Student: The target is a bacterial ArsR family transcriptional regulator: MRVMFNSTTSTKSETSEEFEIFKKPVPRLKHKIHQVSRNLKALSHPDRLKIVSLLINAEYTVQSLSKKIGLPQSTVSQHLSILRGSGLVDYRKDGPFSHYSLSNSYVSQLYLTAMQL

The starting design is a 93-residue minibinder: SEEAIRRQNAEDLKEIVGLKYTMFEQMRVAKGRPILTEELKDAAFEAVFEASLEQLAKEADPALLEKFRAEYHKEVRPAFQRLARKLDAIRRQ

The predicted pose of the binder on its target:
Amino acid sequence: MRVMFNSTTSTKSETSEEFEIFKKPVPRLKHKIHQVSRNLKALSHPDRLKIVSLLINAEYTVQSLSKKIGLPQSTVSQHLSILRGSGLVDYRKDGPFSHYSLSNSYVSQLYLTAMQL
Amino acid sequence: SEEAIRRQNAEDLKEIVGLKYTMFEQMRVAKGRPILTEELKDAAFEAVFEASLEQLAKEADPALLEKFRAEYHKEVRPAFQRLARKLDAIRRQ
């Protein structure tokens, strides 16, 4: 609820700052809903969640993830493509190798909290 | 109207926190973590809400934050507590 200015001292309507706060939708929040929904879908596969949990602590190549998880490199590559498409991971090139890392900071903190409780 | 704008902002925040809390629960299930007490679930909801609001705060003024916080306690927190109880019931099947 908003208390109107005492307009008897001026004919000015509500302040522009006040109007903008209440008039504007929050487009960032709506965009974040779609982003978080994509992240949730990408993380609903056990192997993809395991990949993300490893990337919290370090960067990995497809080969090193394959060895750690016990999945074929082609399978790990497919999971990384899905995770990258959702915006959860990215990579940097180091010669012939791509080193994958998390690109989404809220997921790492969310995961660490989930494991601590 | 002002009320409609405020309601939409609260609904958007509610959905974001709900999706993140669903992700939190799925992570715990996938790793075999124990079932949380209701007190710890409330603390987890609060942590997810505060982190989401903090991200919004980096781009908004303090008056907007206070209105979002008030909306959380009035409308968002009870809805999440109801949702959490429903998810627990499904999980116990």
């Amino acid at each position: 609820m908003r208390v109107m200015f005492n307009s008897t001292t001026s004919t000015k309507s509500e302040t522009s700052e006040e109007f903008e706060i209440f008039k504007k939708p929050v487009p960032r929040l709506k965009h974040k809903i779609h982003q978080v929904s994509r992240n949730l879908k990408a993380l609903s596969h056990p192997d993809r969640l395991k990949i993300v949990s490893l990337l919290i602590n370090a960067e990995y190549t497809v080969q090193s993830l394959s060895k750690k998880i016990g999945l074929p490199q082609s399978t790990v590559s497919q999971h990384l493509s899905i995770l990258r498409g959702s915006g959860l991971v990215d990579y940097r090139k180091d010669g012939p190798f791509s080193h994958y890392s998390l690109s989404n900071s809220y997921v790492s903190q969310l995961y660490l909290t989930a494991m601590q409780l | 109207s002002e009320e409609a704008i405020r309601r939409q902002n609260a609904e958007d925040l509610k959905e974001i926190v709900g999706l993140k809390y669903t992700m939190f629960e799925q992570m715990r299930v996938a790793k075999g973590r124990p079932i949380l007490t209701e007190e710890l679930k409330d603390a987890a909801f609060e942590a997810v809400f505060e982190a989401s609001l903090e991200q919004l705060a980096k781009e908004a003024d303090p008056a907007l934050l206070e209105k979002f916080r008030a909306e959380y306690h009035k409308e968002v927190r009870p809805a999440f507590q109801r949702l959490a109880r429903k998810l627990d019931a499904i999980r116990r099947q």

How does it sit?

Tutor: All structures and outcomes here are computed, not measured. The binder's first helix lies along a largely hydrophobic surface. Its Ile16 and Leu19 cover the target helix around Ile33 and Val36, while its Met23, Phe24 and Met27 gather around target Leu110. Binder Arg28 and Arg33 hydrogen-bond to the backbone at the target's C-terminal end.

Student: What happens with the binder swaps Glu15Phe and Met27Phe?

Tutor: They bring a large predicted loss. In the first helix, Glu15 rests on target Ile33, and Met27 fits among target Leu49, Leu110 and Tyr111. The candidate has no reliable pose, so it is only an inference that a rigid ring fits poorly where flexible methionine sat.

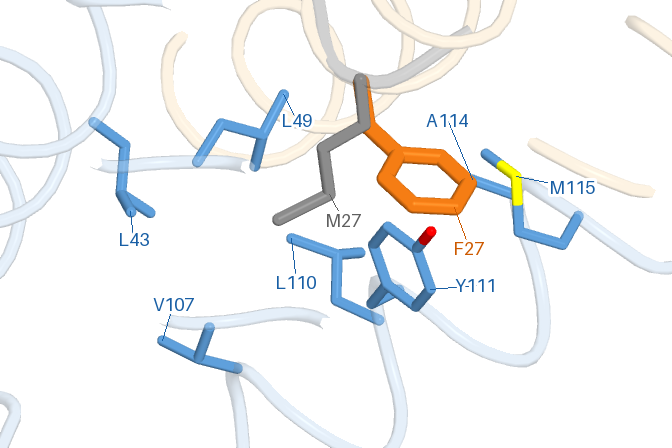
Met27Phe is overlaid on the earlier pose near target Leu49, Leu110 and Tyr111, with the old side chain gray, the new one orange and target residues blue. Throughout, dashed lines are the polar contacts of just the one model drawn; the text counts only contacts that most of the models share.

Student: What about Lys31Met with Arg33Tyr?

Tutor: The modelled interaction gets much weaker. Both original residues touch target Met115, and Arg33, in a loop, also hydrogen-bonds to its backbone. Tyrosine may be unable to reproduce that bond, but the new contacts are uncertain.

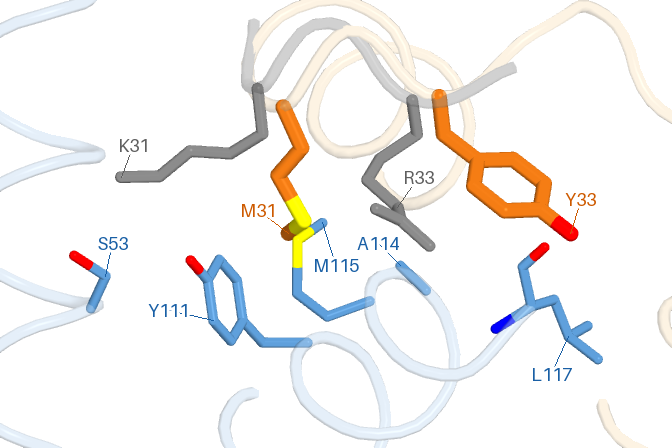
Lys31Met and Arg33Tyr are laid onto the earlier pose near target Tyr111 and Met115.

Student: And Lys20Ala with Glu59Asp?

Tutor: This candidate is predicted to bind more tightly and becomes the current lead. Lys20, in the first helix, lay against target Val36 and Tyr106; alanine meets target Leu40 instead. The pose shifts, moving binder Ile16 from target Leu29 and Lys32 toward Val36 and Ser37. Removing a long, charged side chain may let the helix settle onto nonpolar surface. Loop position 59 has no steady contact before or after, though neither swap is tested alone.

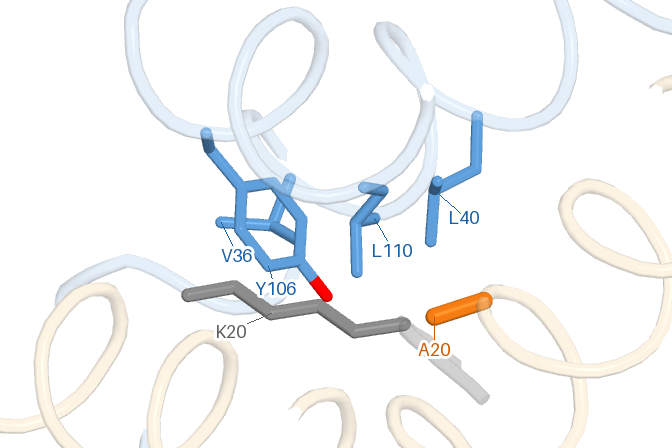
Lys20Ala is shown with target Val36, Leu40, Tyr106 and Leu110.

Student: From that lead, what do Arg28Gln and Phe68Leu do?

Tutor: They are predicted to weaken binding greatly. Arg28 hydrogen-bonds to the backbone of target Ala114, which the shorter glutamine only grazes. In the third helix, Phe68 covers target Val26 and Pro27, while leucine reaches only Val26. Lost reach could matter at either site.

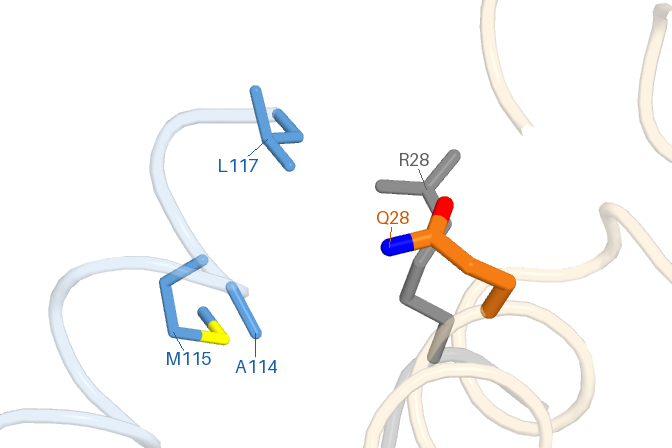
Arg28Gln appears beside target Ala114, Met115 and Leu117.

Student: How do Met27Leu and Ser52Ala fare?

Tutor: The predicted loss is large. Leucine keeps methionine's contacts with target Leu49 and Tyr111, but alanine lacks the hydroxyl through which Ser52, in the second helix, bonds to target Tyr106. That missing bond is a plausible cause, although leucine's branched shape may also contribute.

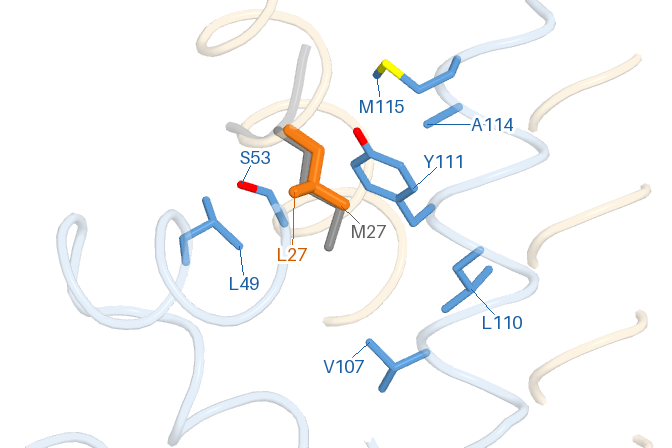
Met27Leu is shown among target Leu49, Leu110 and Tyr111.

Student: What follows from Leu36Ile and Lys58Arg?

Tutor: They are predicted to diminish binding sharply. Both lie in loops. Isoleucine keeps leucine's contact with target Leu117, while arginine only brushes target Lys32, where lysine packed. Binder Asp12 even gains a salt bridge to target Arg28, so the contacts do not explain a loss this large.

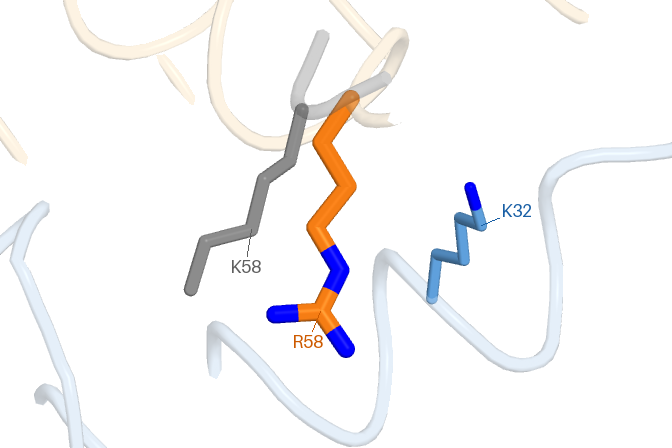
Lys58Arg is drawn next to target Lys32.

Student: And Phe24Leu together with Val48Phe?

Tutor: That candidate is predicted to bind far more weakly, and it cannot be placed with confidence. In the current lead, Phe24 lies on target Thr113 and Ala114, and Val48, from the second helix, meets target Leu110. Shrinking one while enlarging the other may spoil their fit.

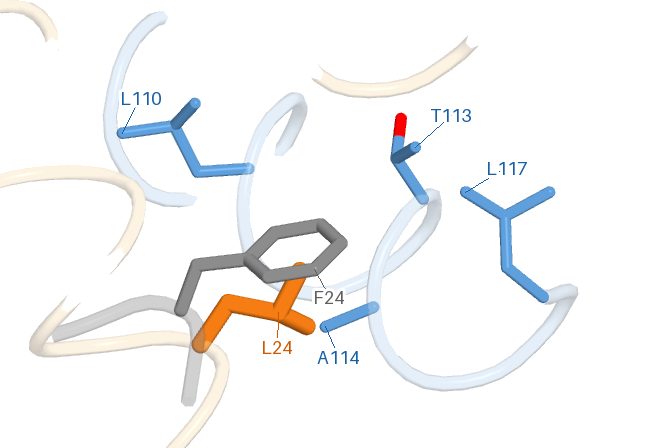
Phe24Leu is superimposed on the earlier pose by target Leu110, Thr113 and Ala114.

Student: What of Leu56Phe and Phe68His?

Tutor: The modelled interaction becomes much weaker. Leu56, in the second helix, nestles against target Lys32, Ile33 and Val36, and Phe68 covers target Val26 and Pro27. No dependable pose emerges, but crowding at the first site and added polarity at the second are possible reasons.

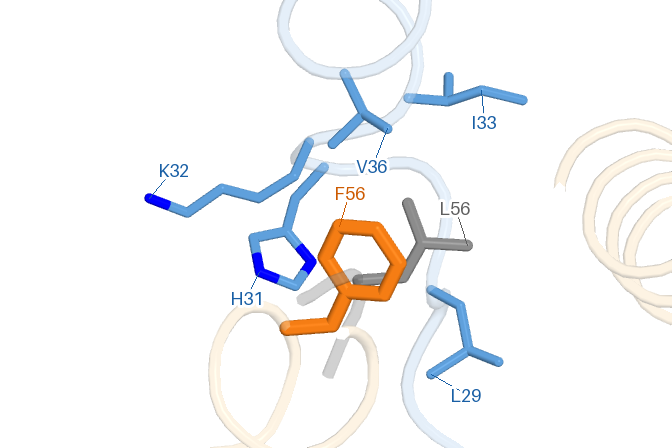
Leu56Phe is set on the earlier pose beside target Lys32, Ile33 and Val36.

Student: How about Asp12Leu and Ala47Ser?

Tutor: They are predicted to strengthen binding, and both join the current lead. Position 12, in the first helix, still touches target Lys30 and Ile33, but leucine is probably a better partner for isoleucine and lysine's hydrocarbon stem. In the second helix, Ala47 scarcely reached target Thr113, whereas serine hydrogen-bonds to it. Either swap, or both, could account for the gain.

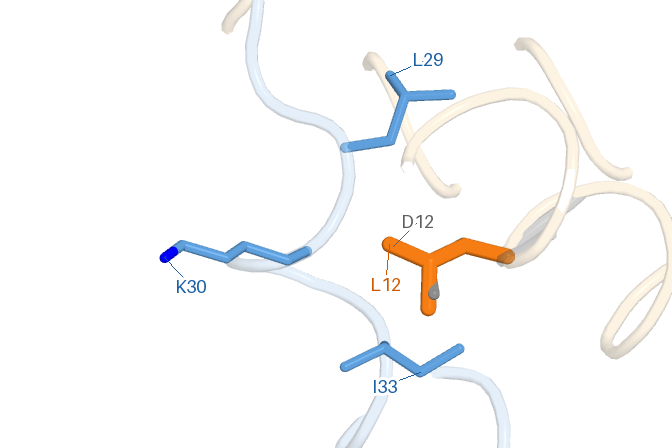
Asp12Leu is shown with target Leu29, Lys30 and Ile33.

Student: What do Gln8Pro and Ala57Gly give?

Tutor: A large predicted loss, with no trustworthy pose. Gln8 only skims target Arg28 and Lys30, as Ala57 does target Leu29. Both sit in helices, which proline and glycine tend to destabilize, so the cost may lie in the binder's fold.

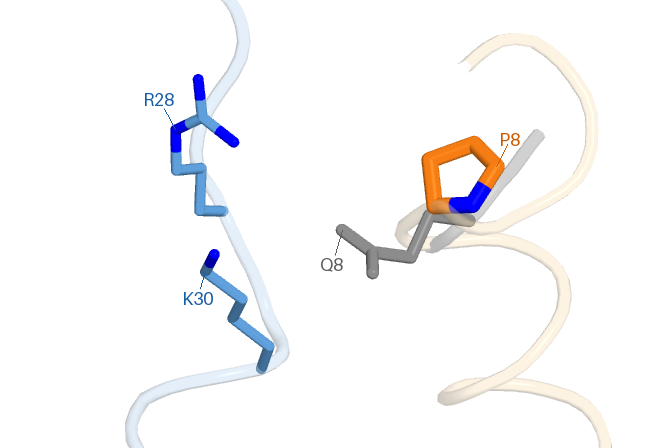
Gln8Pro is overlaid on the earlier pose near target Arg28 and Lys30.

Student: And Lys31Glu with Ala51Leu?

Tutor: This candidate is predicted to bind more weakly. Glutamate keeps lysine's contact with target Met115 and adds hydrogen bonds to target Ser53 and Tyr111. Leucine, in the second helix, extends alanine's contact with target Tyr106 to Gln109 and Leu110. However, the pose shifts, and binder Glu2 and Ile5 leave target Val26. Local additions may cost contacts farther away.

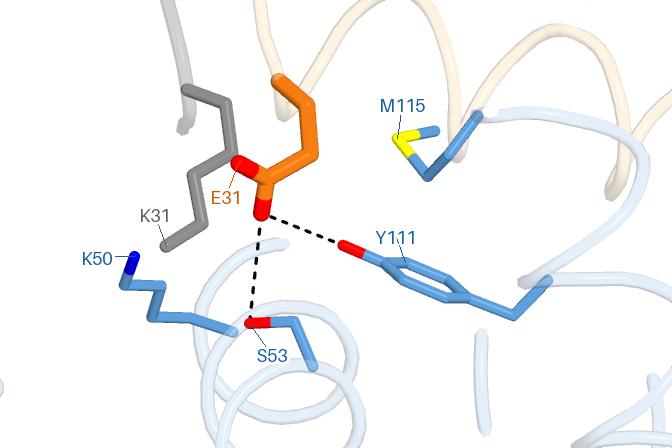
Lys31Glu appears with target Ser53, Tyr111 and Met115.

Student: What happens with Ala51Thr and Asp59Glu?

Tutor: The pair is predicted to weaken binding substantially. Threonine also reaches beyond target Tyr106 to Gln109 and Leu110. Asp59, however, forms a salt bridge with target Lys32 in the current lead, and glutamate loses it despite having the same charge. Length may matter there, or position 51 may need to stay small.

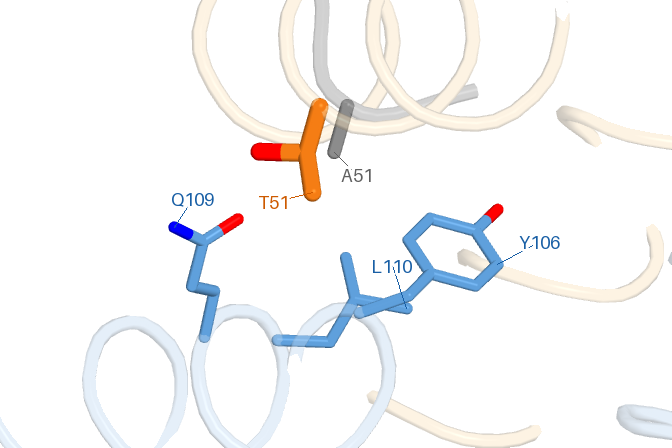
Ala51Thr is drawn against target Tyr106, Gln109 and Leu110.

Student: How do Ile5Gln and Leu12Gly compare?

Tutor: They give a steep predicted loss, and the pose is uncertain. Ile5 lies against target Val26 and Arg28, and Leu12 against target Lys30 and Ile33. A polar amide and a missing side chain would probably strip hydrophobic packing from this end of the first helix.

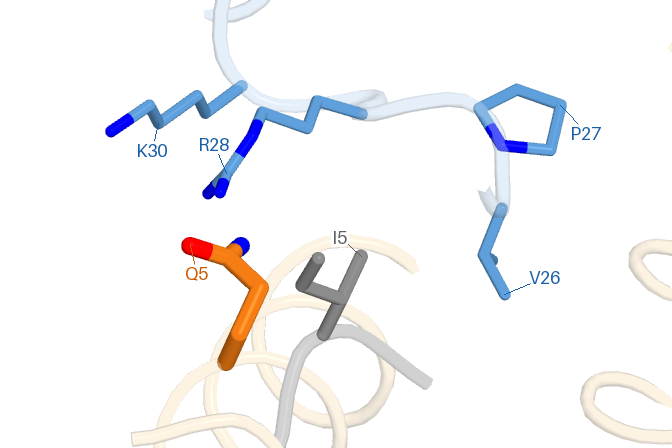
Ile5Gln is placed on the earlier pose near target Val26 and Arg28.

Student: What about Leu19Phe and Arg28Lys?

Tutor: The modelled interaction gets far weaker, leaving no clear placement. Leu19 sits against target Leu40 and Lys41, where a ring may be too bulky. Lysine keeps Arg28's charge but may not reproduce its hydrogen bond to the backbone of target Ala114.

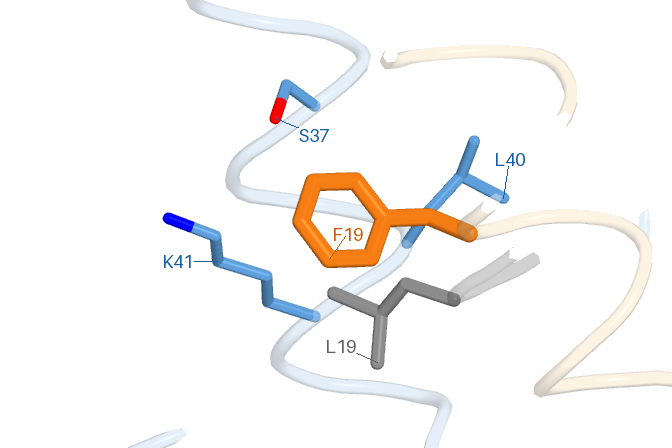
Leu19Phe is shown with target Ser37, Leu40 and Lys41.

Student: And Arg28Glu with Arg33Thr?

Tutor: They are predicted to diminish binding greatly. The arginines bond to the backbone of target Ala114 and Met115. The new arrangement is unresolved, but charged glutamate cannot donate a hydrogen bond to a carbonyl, and threonine probably falls short.

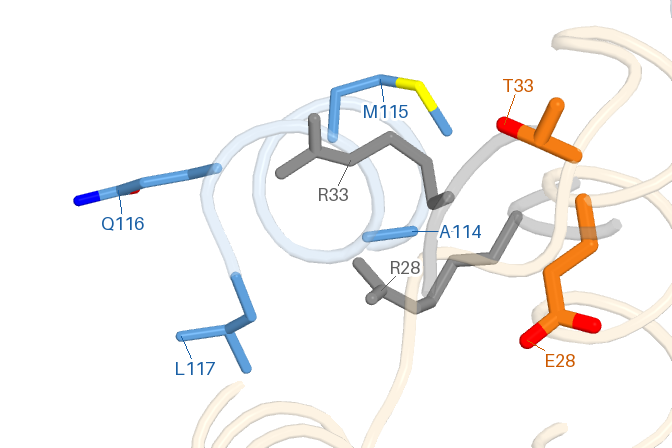
Arg28Glu and Arg33Thr are overlaid on the earlier pose beside target Ala114 and Met115.

Student: What comes of Val48Met and Leu64Tyr?

Tutor: This candidate is predicted to bind much more weakly. Methionine retains valine's contact with target Leu110. Tyrosine, in the third helix, keeps target Lys24 and Pro27 and adds a hydrogen bond to the Lys24 backbone. Elsewhere, binder Arg28 and Arg33 both lose their backbone bonds, which may outweigh that addition.

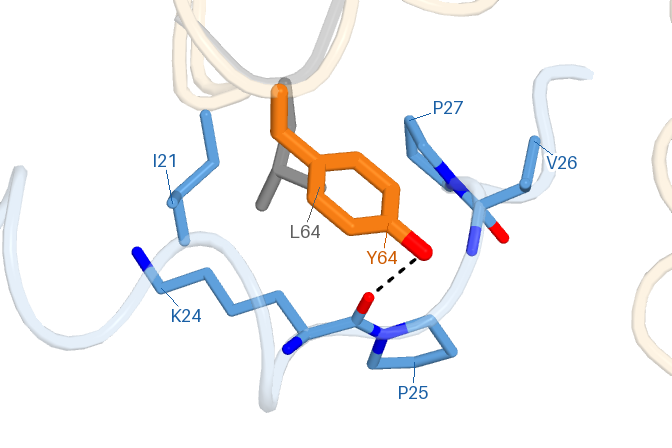
Leu64Tyr appears near target Lys24 and Pro27, with the old binder laid onto the new pose.

Student: How about Met27Val and Gln55Ile?

Tutor: That is a large predicted loss, without a convincing pose. Met27 spans target Leu49, Tyr111 and Ala114, and Gln55, in the second helix, leans on target Tyr106. Valine may be too short, and both replacements branch close to the backbone, which helices tend to disfavor.

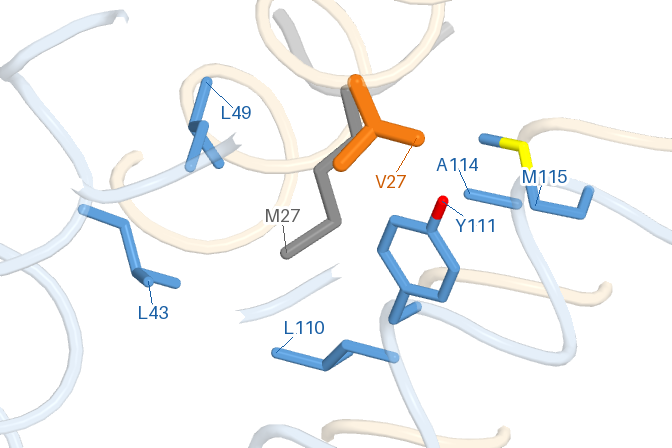
Met27Val is set on the earlier pose among target Leu49, Tyr111 and Ala114.

Student: And Glu2Val with Ala43Val?

Tutor: They are predicted to weaken binding markedly. Position 43, in the second helix, keeps its contact with target Leu117, but position 2 moves from target Val26 to Phe19. The pose shifts, and binder Ile5 and Arg6 also leave Val26, suggesting that the first helix loses a useful foothold.

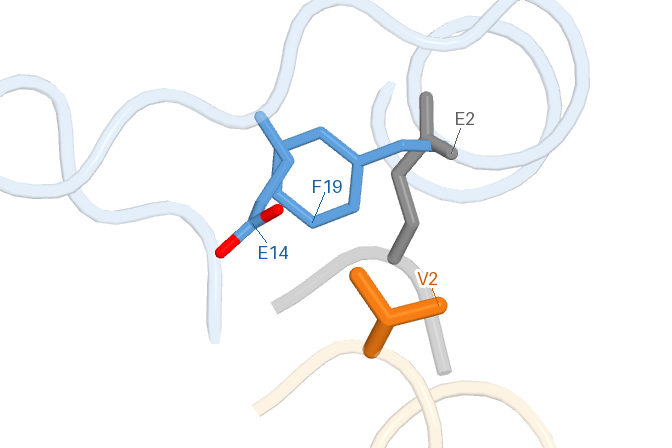
Glu2Val appears near target Glu14 and Phe19, with the old binder laid onto the new pose.

Student: Which design is best overall?

Tutor: The one carrying Lys20Ala, Glu59Asp, Asp12Leu and Ala47Ser. It is predicted to bind far more tightly than the start, with a confidently modelled interface. Its sequence is: SEEAIRRQNAELLKEIVGLAYTMFEQMRVAKGRPILTEELKDAAFESVFEASLEQLAKDADPALLEKFRAEYHKEVRPAFQRLARKLDAIRRQ

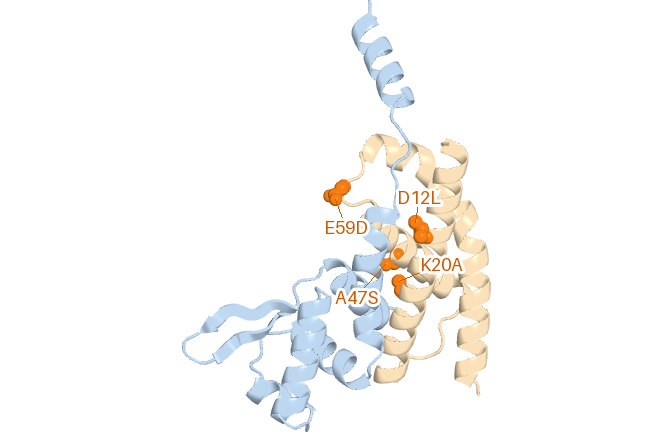
The whole final complex shows the target in pale blue and the binder in pale orange, with side chains that differ from the start as orange spheres.

Student: So what does this target want from a binder?

Tutor: The predictions favor a nonpolar face on the first helix: Leu12, Ile16, Leu19, a small Ala20 and Met23 along the target's Ile33 to Leu43 stretch, then Phe24 and flexible Met27 near target Ala114. Binder Val48, Leu56 and Phe68 extend that surface, and Ile5 helps cover target Val26.

Around it, they favor polar groups of suitable reach: Arg28 and Arg33 for the target's C-terminal backbone, Ser47 for target Thr113, Ser52 for target Tyr106, and Asp59 for target Lys32. Because the swaps come in pairs, these individual preferences are inferences. The predictions argue against replacing those arginines, adding bulk at binder positions 19, 48, 51 or 56, putting proline or glycine into the helices, and gaining a local contact at the expense of established ones.